# Side-chain choices for an antibody against a DUF2536 domain-containing protein

Target, a DUF2536 domain-containing protein: MSIQLERIEDKVECFEATSFKELEQRINEKIDVNKALLLEVAQVNHHVYPHFKTGQPIYTAVVHFKAKQL

Starting antibody Fv: VH: EVQLVESGGGVVQPGGSLRLSCAASGFKINKYEMHWVRQAPGKGLEWVSVIFTYGDTKYYADSVKGRFSISRDDSKNSLYLQMNSLRTEDTALYYCAKGGKDETKGGYSFLFVMGVWGQGTTVTVSS VL: QSVLTQPPSASGTPGQRVTISCSGSSSKTGVLIVNWYQQLPGTAPKLLIYSNNNRPSGVPDRFSGSKSGTSASLAISGLQSEDEADYYCAAISITTFFVFGGGTKLTVL

Folding the sequences together gives this model.
Amino acid sequence: MSIQLERIEDKVECFEATSFKELEQRINEKIDVNKALLLEVAQVNHHVYPHFKTGQPIYTAVVHFKAKQL
Amino acid sequence: EVQLVESGGGVVQPGGSLRLSCAASGFKINKYEMHWVRQAPGKGLEWVSVIFTYGDTKYYADSVKGRFSISRDDSKNSLYLQMNSLRTEDTALYYCAKGGKDETKGGYSFLFVMGVWGQGTTVTVSS
Amino acid sequence: QSVLTQPPSASGTPGQRVTISCSGSSSKTGVLIVNWYQQLPGTAPKLLIYSNNNRPSGVPDRFSGSKSGTSASLAISGLQSEDEADYYCAAISITTFFVFGGGTKLTVL
Repeated sequence: MSIQLERIEDKVECFEATSFKELEQRINEKIDVNKALLLEVAQVNHHVYPHFKTGQPIYTAVVHFKAKQL
Repeated sequence: EVQLVESGGGVVQPGGSLRLSCAASGFKINKYEMHWVRQAPGKGLEWVSVIFTYGDTKYYADSVKGRFSISRDDSKNSLYLQMNSLRTEDTALYYCAKGGKDETKGGYSFLFVMGVWGQGTTVTVSS
Repeated sequence: QSVLTQPPSASGTPGQRVTISCSGSSSKTGVLIVNWYQQLPGTAPKLLIYSNNNRPSGVPDRFSGSKSGTSASLAISGLQSEDEADYYCAAISITTFFVFGGGTKLTVL
């Protein structure tokens, strides 16, 4: 018989950083926190685009965290 | 030597505000999750809030959400707790605590391991 | 109902082995990873056990932790008078994020 977690459901988190290294570090911190809450990464989408005022690159990610089945 | 020293406690009326400070030494505060934990007189420990290393990830206990705000100043190596709309049930000794543990290991199994605590600062909310 | 349930008190005599339980709920704790804290009278809490069964430096080996399913246990062998303290388990809670148990007051008779 599987155990249903009381309040664990899929979630999407968005990340923005000014460098690739910072983006990676932000995502990895959230992976660690969410793993303890029985969420695992299902998908990562990444884009880089210019900041609308300065033109500097903005590194973004949208991460889908999927509820882990027990 | 790793140390945490809380300050800013005092006596305040219900509905009032206080700002607690926690000065860290012996480590860089932005490298670890940092916590506030409180203990009402004669009661057990109650976790209050956490701020993670990048500072934009914060969590609060339901009992304080919307009234308390955790923040830090990396240049002063200090953690803060802004407490607004204070209630009598907020009366407690407030500790700050350093998250993480032994530098030889990482990953989620070491999250919320509060290895270093301050001495606490007392907040009394009374009419 | 507390996410982590501890007995409010425990007792033993010097030299005995005492265990303190910490019961979680699988629907509220998810992966149960338990830390234990000791609080001597009038002092700040001190980390005693982390990640279920690991001792930090400076904690005597007579303190041990274990976990089975949604229950965790702190064992103190060779009980000493200085072990008289409050003991708290703590874990991640998926409903409230982080939680301490209610605490157990250990009396050494």

Numbering runs sequentially along each chain rather than by an antibody scheme. All structures and outcomes come from computation, with no experimental measurement.

The site is largely helical. At the start, heavy-chain CDR-H2 meets target Gln25, Arg26, Glu29, Lys30 and Val33, while CDR-H3 covers the stretch from Asp32 to Ala36. The light chain reaches target Ala36, Leu37, Leu38 and residues near the N-terminus. The starting antibody serves as the current lead until a candidate improves on it.

## Candidate 1

Problem: Heavy-chain Phe52 rests against target Glu29 and Val33, and heavy-chain Tyr59 grazes target Lys11 and Val33. Evaluate phenylalanine 52 to aspartate with tyrosine 59 to serine: better, worse or equivalent?

Solution: A far worse predicted binder, with no reliable placement on the target. Losing aromatic cover over Val33 and putting an acid beside Glu29 could both contribute.

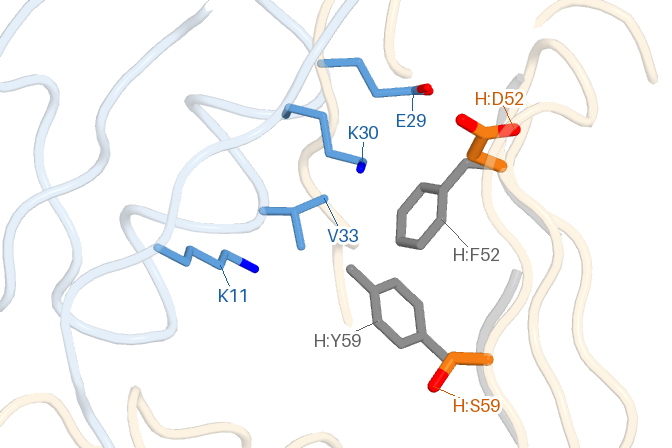
Heavy-chain phenylalanine 52 to aspartate and tyrosine 59 to serine, overlaid on the earlier pose near target Glu29 and Val33, with old side chains gray, new ones orange and target residues blue. Dashes in these pictures mark polar contacts in a single prediction; the description keeps to bonds found in a majority of the models.

## Candidate 2

Problem: Light-chain Ile94 nestles against target Leu5, Ile8 and Leu37, and light-chain Thr95 touches target Glu6. Keep or cut isoleucine 94 to phenylalanine with threonine 95 to aspartate?

Solution: Cut; predicted binding worsens sharply, and the pose is uncertain. The ring may crowd the hydrophobic patch, or the aspartate may repel Glu6.

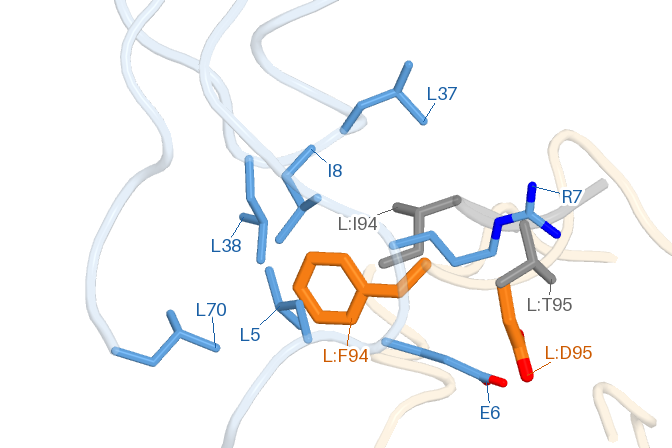
Light-chain isoleucine 94 to phenylalanine and threonine 95 to aspartate, overlaid on the earlier pose near target Leu5, Glu6, Ile8 and Leu37.

## Candidate 3

Problem: Heavy-chain Phe52 covers target Glu29 and Val33, and light-chain Ser27 hydrogen-bonds to target Glu6, backbone to backbone. Would phenylalanine 52 to tyrosine with serine 27 to histidine strengthen the grip?

Solution: No, the modelled grip is far weaker, without a dependable pose. There may be no room for the hydroxyl, though the histidine could equally be responsible.

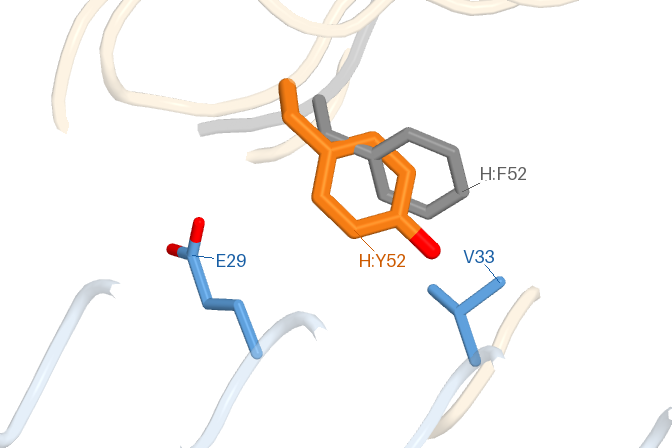
Heavy-chain phenylalanine 52 to tyrosine, with target Glu29 and Val33.

## Candidate 4

Problem: Heavy-chain Leu111 lies against target Val33. What affinity change is expected for leucine 111 to lysine?

Solution: A predicted decrease, and no trustworthy pose emerges. In this setting, the lysine apparently fails to compensate for the leucine's hydrophobic contact.

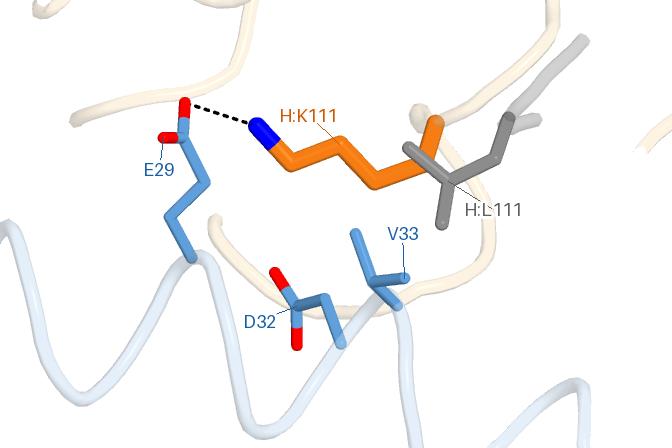
Heavy-chain leucine 111 to lysine, with target Glu29, Asp32 and Val33.

## Candidate 5

Problem: Heavy-chain Thr53 hydrogen-bonds to target Glu29 through both backbone and side chain. What is threonine 53 to lysine likely to do to binding?

Solution: Diminish it, by prediction, leaving the placement unresolved. Although lysine complements glutamate in charge, this arrangement may depend on threonine's short hydroxyl-bearing side chain.

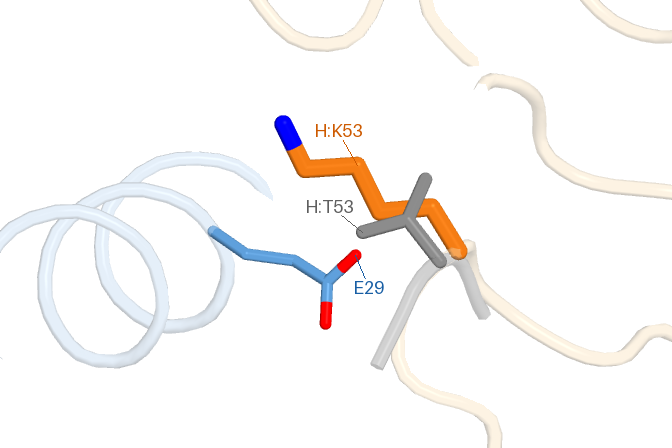
Heavy-chain threonine 53 to lysine, with target Glu29.

## Candidate 6

Problem: Heavy-chain Asp56 forms a salt bridge with target Arg26, and light-chain Gly30 skims target Leu5 and Leu38. Is aspartate 56 to threonine with glycine 30 to leucine a gain-of-binding variant?

Solution: No, it is predicted to lose binding and has no convincing pose. Threonine may offer too little in exchange for the salt bridge, or leucine may strain the light-chain loop.

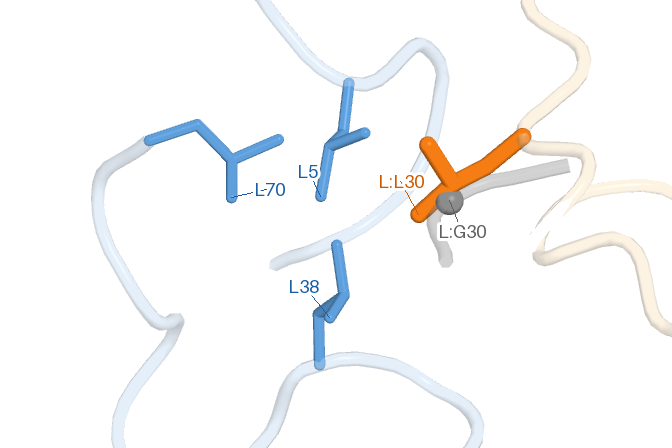
Light-chain glycine 30 to leucine, overlaid on the earlier pose near target Leu5 and Leu38.

## Candidate 7

Problem: Heavy-chain Asp56 pairs with target Arg26, and heavy-chain Leu111 touches target Val33. Evaluate aspartate 56 to phenylalanine with leucine 111 to lysine: better, worse or equivalent?

Solution: A better predicted binder, which becomes the current lead. The antibody shifts. Phe56 lies across target Glu22, Gln25 and Arg26, while Lys111 forms a salt bridge with target Asp32. The backbones of heavy-chain Tyr54, Gly55 and Phe56 now hydrogen-bond to target Glu29. Thr53 loses its side-chain bond to Glu29, and Tyr54 its bond to Gln25.

Since Lys111 alone scores as a setback, the ring plausibly favors a pose in which the lysine finds a partner. Phe56 is not tested alone, so credit belongs to the pair.

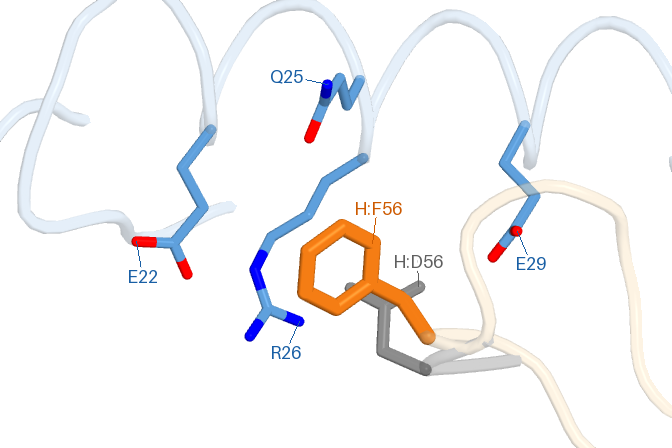
Heavy-chain aspartate 56 to phenylalanine, with the old binder overlaid on the new pose near target Glu22, Gln25, Arg26 and Glu29.

## Candidate 8

Problem: Heavy-chain Gly55 bonds to target Glu29 through its backbone, and light-chain Ser93 just reaches target Leu37. Keep or cut glycine 55 to isoleucine with serine 93 to glutamate?

Solution: Cut; computed binding is far worse, with no settled pose. Branched isoleucine could distort the turn around Glu29, and a charge may be unwelcome near Leu37.

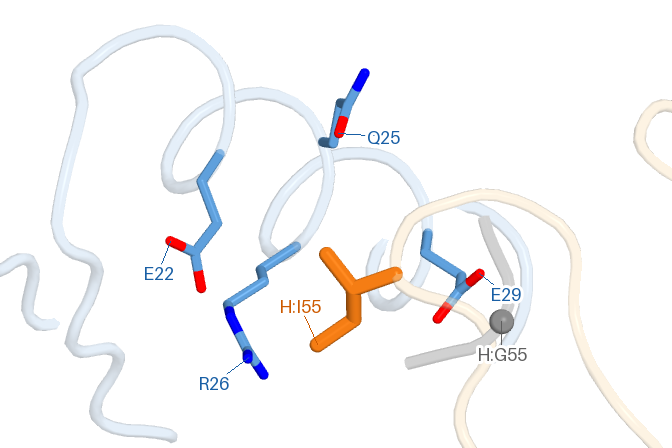
Heavy-chain glycine 55 to isoleucine, overlaid on the earlier pose near target Gln25, Arg26 and Glu29.

## Candidate 9

Problem: In the current lead, heavy-chain Thr53 holds target Glu29 only through its backbone. Would threonine 53 to lysine strengthen the grip here?

Solution: Yes, predicted binding strengthens, making this the current lead. Lys53 only brushes target Glu29 and Asp32, and light-chain Leu32 loses contact with target Leu5, so direct contacts hardly explain the gain. Unlike in candidate 5, the threonine has no side-chain bond to surrender, which may let general attraction to the acidic surface pay off.

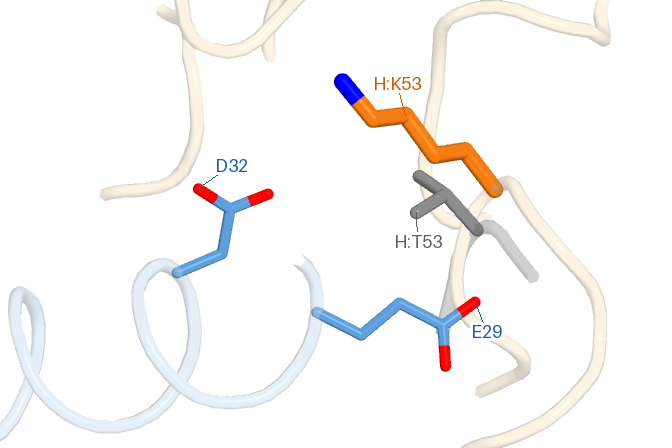
Heavy-chain threonine 53 to lysine, with target Glu29 and Asp32.

## Candidate 10

Problem: Light-chain Ile33 has only glancing contact with target Leu38, as does light-chain Phe97 with target Val33. What affinity change is expected for isoleucine 33 to valine with phenylalanine 97 to leucine?

Solution: A predicted increase, and both substitutions enter the current lead. The pose shifts, seating light-chain Val33 on target Leu38 and Leu97 on target Leu37. Heavy-chain Gly107 gains a backbone hydrogen bond to target Lys68, and heavy-chain Ser109 meets target Lys35. Smaller hydrophobic side chains may allow a closer fit, though their separate contributions are unknown.

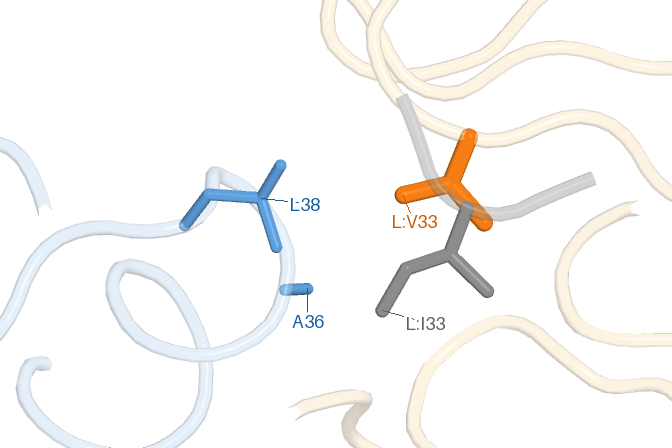
Light-chain isoleucine 33 to valine, with target Ala36 and Leu38.

## Candidate 11

Problem: Heavy-chain Tyr59 now rests on target Val33, and light-chain Ser93 grazes target Leu37. What is tyrosine 59 to proline with serine 93 to glutamate likely to do to binding?

Solution: Greatly diminish it, by prediction. Neither new residue holds a stable contact. The antibody moves, pulling heavy-chain Phe52 off target Asp32 and heavy-chain Thr57 off target Glu29 and Lys30. Proline may disrupt the strand supporting CDR-H2, but the glutamate, shared with candidate 8, is also suspect.

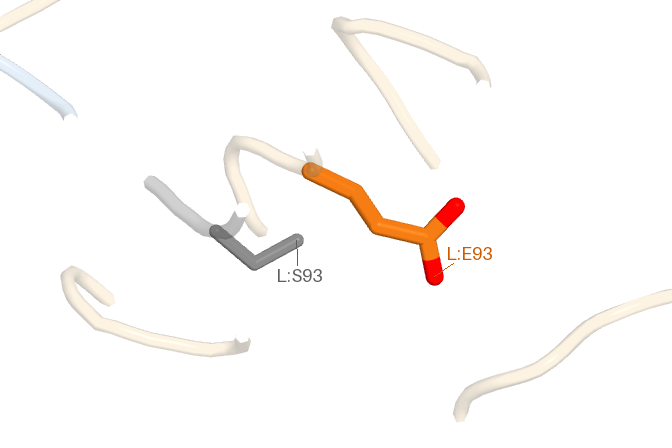
Light-chain serine 93 to glutamate, with no target residue near enough to draw.

## Candidate 12

Problem: Heavy-chain Tyr54 lies on target Gln25 and Glu29, bonding to the latter through its backbone, while heavy-chain Tyr59 covers target Val33. Is tyrosine 54 to glycine with tyrosine 59 to serine a gain-of-binding variant?

Solution: No, the predicted loss is large and the pose unreliable. Removing both rings probably strips away too much contact surface.

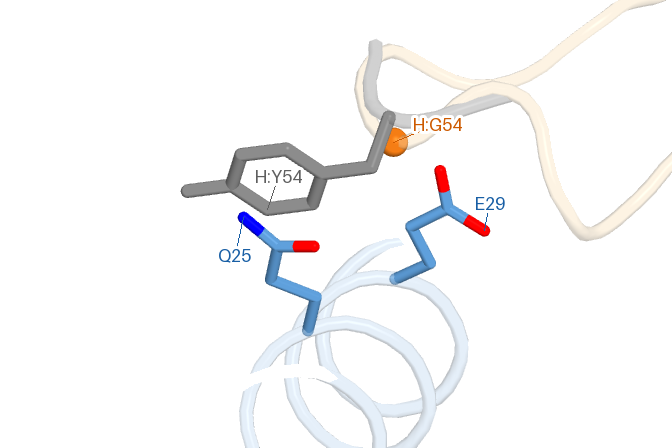
Heavy-chain tyrosine 54 to glycine, overlaid on the earlier pose near target Gln25 and Glu29.

## Candidate 13

Problem: Heavy-chain Tyr54 still sits against target Gln25 and Glu29. Evaluate tyrosine 54 to aspartate alone: better, worse or equivalent?

Solution: A far worse predicted binder, with no credible placement. This isolates position 54 as important. As with glycine, the ring's packing is presumably missed, and aspartate may also repel Glu29.

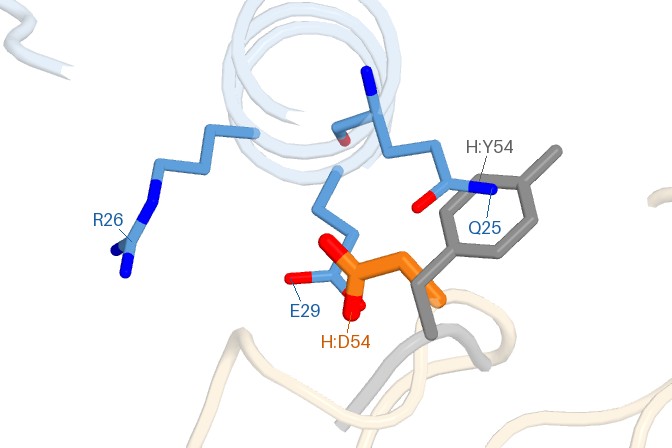
Heavy-chain tyrosine 54 to aspartate, overlaid on the earlier pose near target Gln25, Arg26 and Glu29.

## Candidate 14

Problem: Heavy-chain Phe56 spans target Glu22, Gln25, Arg26 and Glu29, and heavy-chain Asp102 sits near the like-charged target Asp32. Keep or cut phenylalanine 56 to tryptophan with aspartate 102 to serine?

Solution: Cut; predicted binding worsens. Trp56 retains the contacts and adds a hydrogen bond to Gln25, while Ser102 has no lasting contact. However, heavy-chain Gly107 loses target Lys68, and heavy-chain Tyr108 loses target Leu38. Either substitution may unsettle CDR-H3 enough to outweigh the local gains.

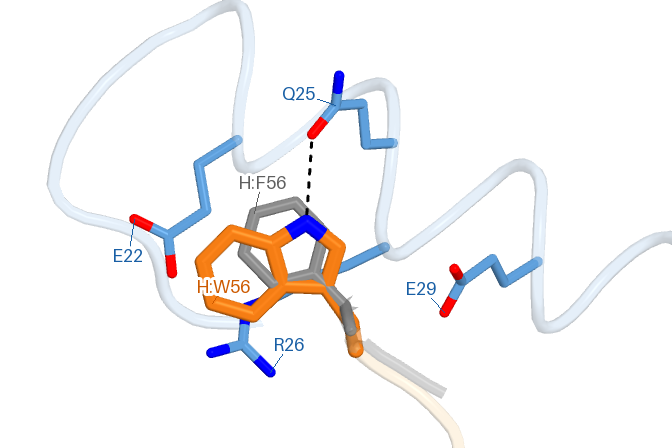
Heavy-chain phenylalanine 56 to tryptophan, with target Glu22, Gln25, Arg26 and Glu29.

## Candidate 15

Problem: Heavy-chain Lys53 lightly touches target Glu29 and Asp32. Would lysine 53 to aspartate strengthen the grip?

Solution: No, the modelled grip weakens greatly. Asp53 places a negative charge near Glu29, and the antibody shifts, separating heavy-chain Phe52 from target Asp32 and Phe56 from Glu29. With lysine outperforming threonine in candidate 9, this suggests that charge matters here despite little direct contact.

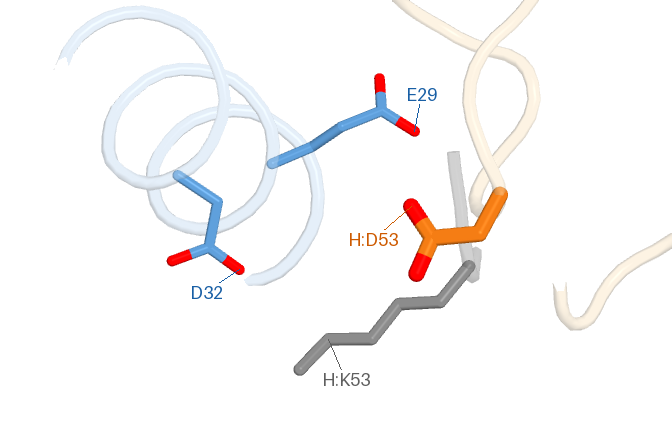
Heavy-chain lysine 53 to aspartate, with target Glu29 and Asp32.

## What the target wants

The best design is candidate 10, predicted to bind far better than the start, with a confidently modelled interface. It carries heavy-chain Lys53, Phe56 and Lys111 with light-chain Val33 and Leu97.

Final sequence: VH: EVQLVESGGGVVQPGGSLRLSCAASGFKINKYEMHWVRQAPGKGLEWVSVIFKYGFTKYYADSVKGRFSISRDDSKNSLYLQMNSLRTEDTALYYCAKGGKDETKGGYSFKFVMGVWGQGTTVTVSS VL: QSVLTQPPSASGTPGQRVTISCSGSSSKTGVLVVNWYQQLPGTAPKLLIYSNNNRPSGVPDRFSGSKSGTSASLAISGLQSEDEADYYCAAISITTLFVFGGGTKLTVL

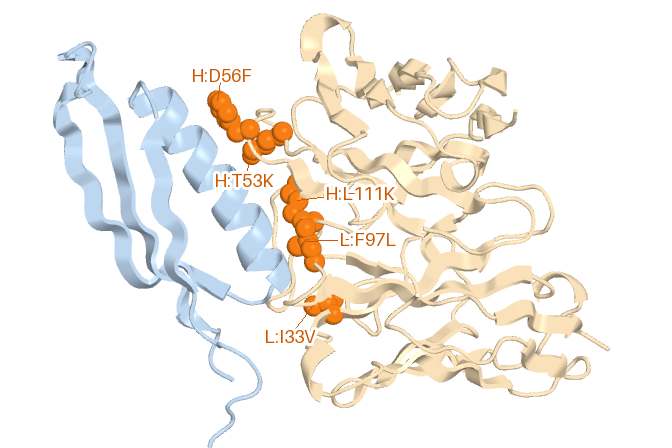
The final complex, with the target pale blue, the binder pale orange and side chains that differ from the start as orange spheres.

The predictions favor an aromatic CDR-H2 against the target helix: heavy-chain Tyr54 and Phe56 around target Gln25 and Glu29, and Phe52 and Tyr59 over target Val33. Target Glu29 is the hub, hydrogen-bonded by the backbone of heavy-chain residues 54 to 57. Lysines at heavy-chain 53 and 111 suit the acidic patch of target Glu29 and Asp32, but only in designs containing Phe56. Target Ala36, Leu37 and Leu38 favor aliphatic partners, supplied by light-chain Leu32, Val33, Ile92 and Leu97.

The predictions argue most clearly against aspartate at heavy-chain 53 or 54. On the weaker evidence of paired substitutions, they also disfavor replacing heavy-chain Phe52 or Tyr59, enlarging heavy-chain Gly55, and adding acids to light-chain CDR-L3.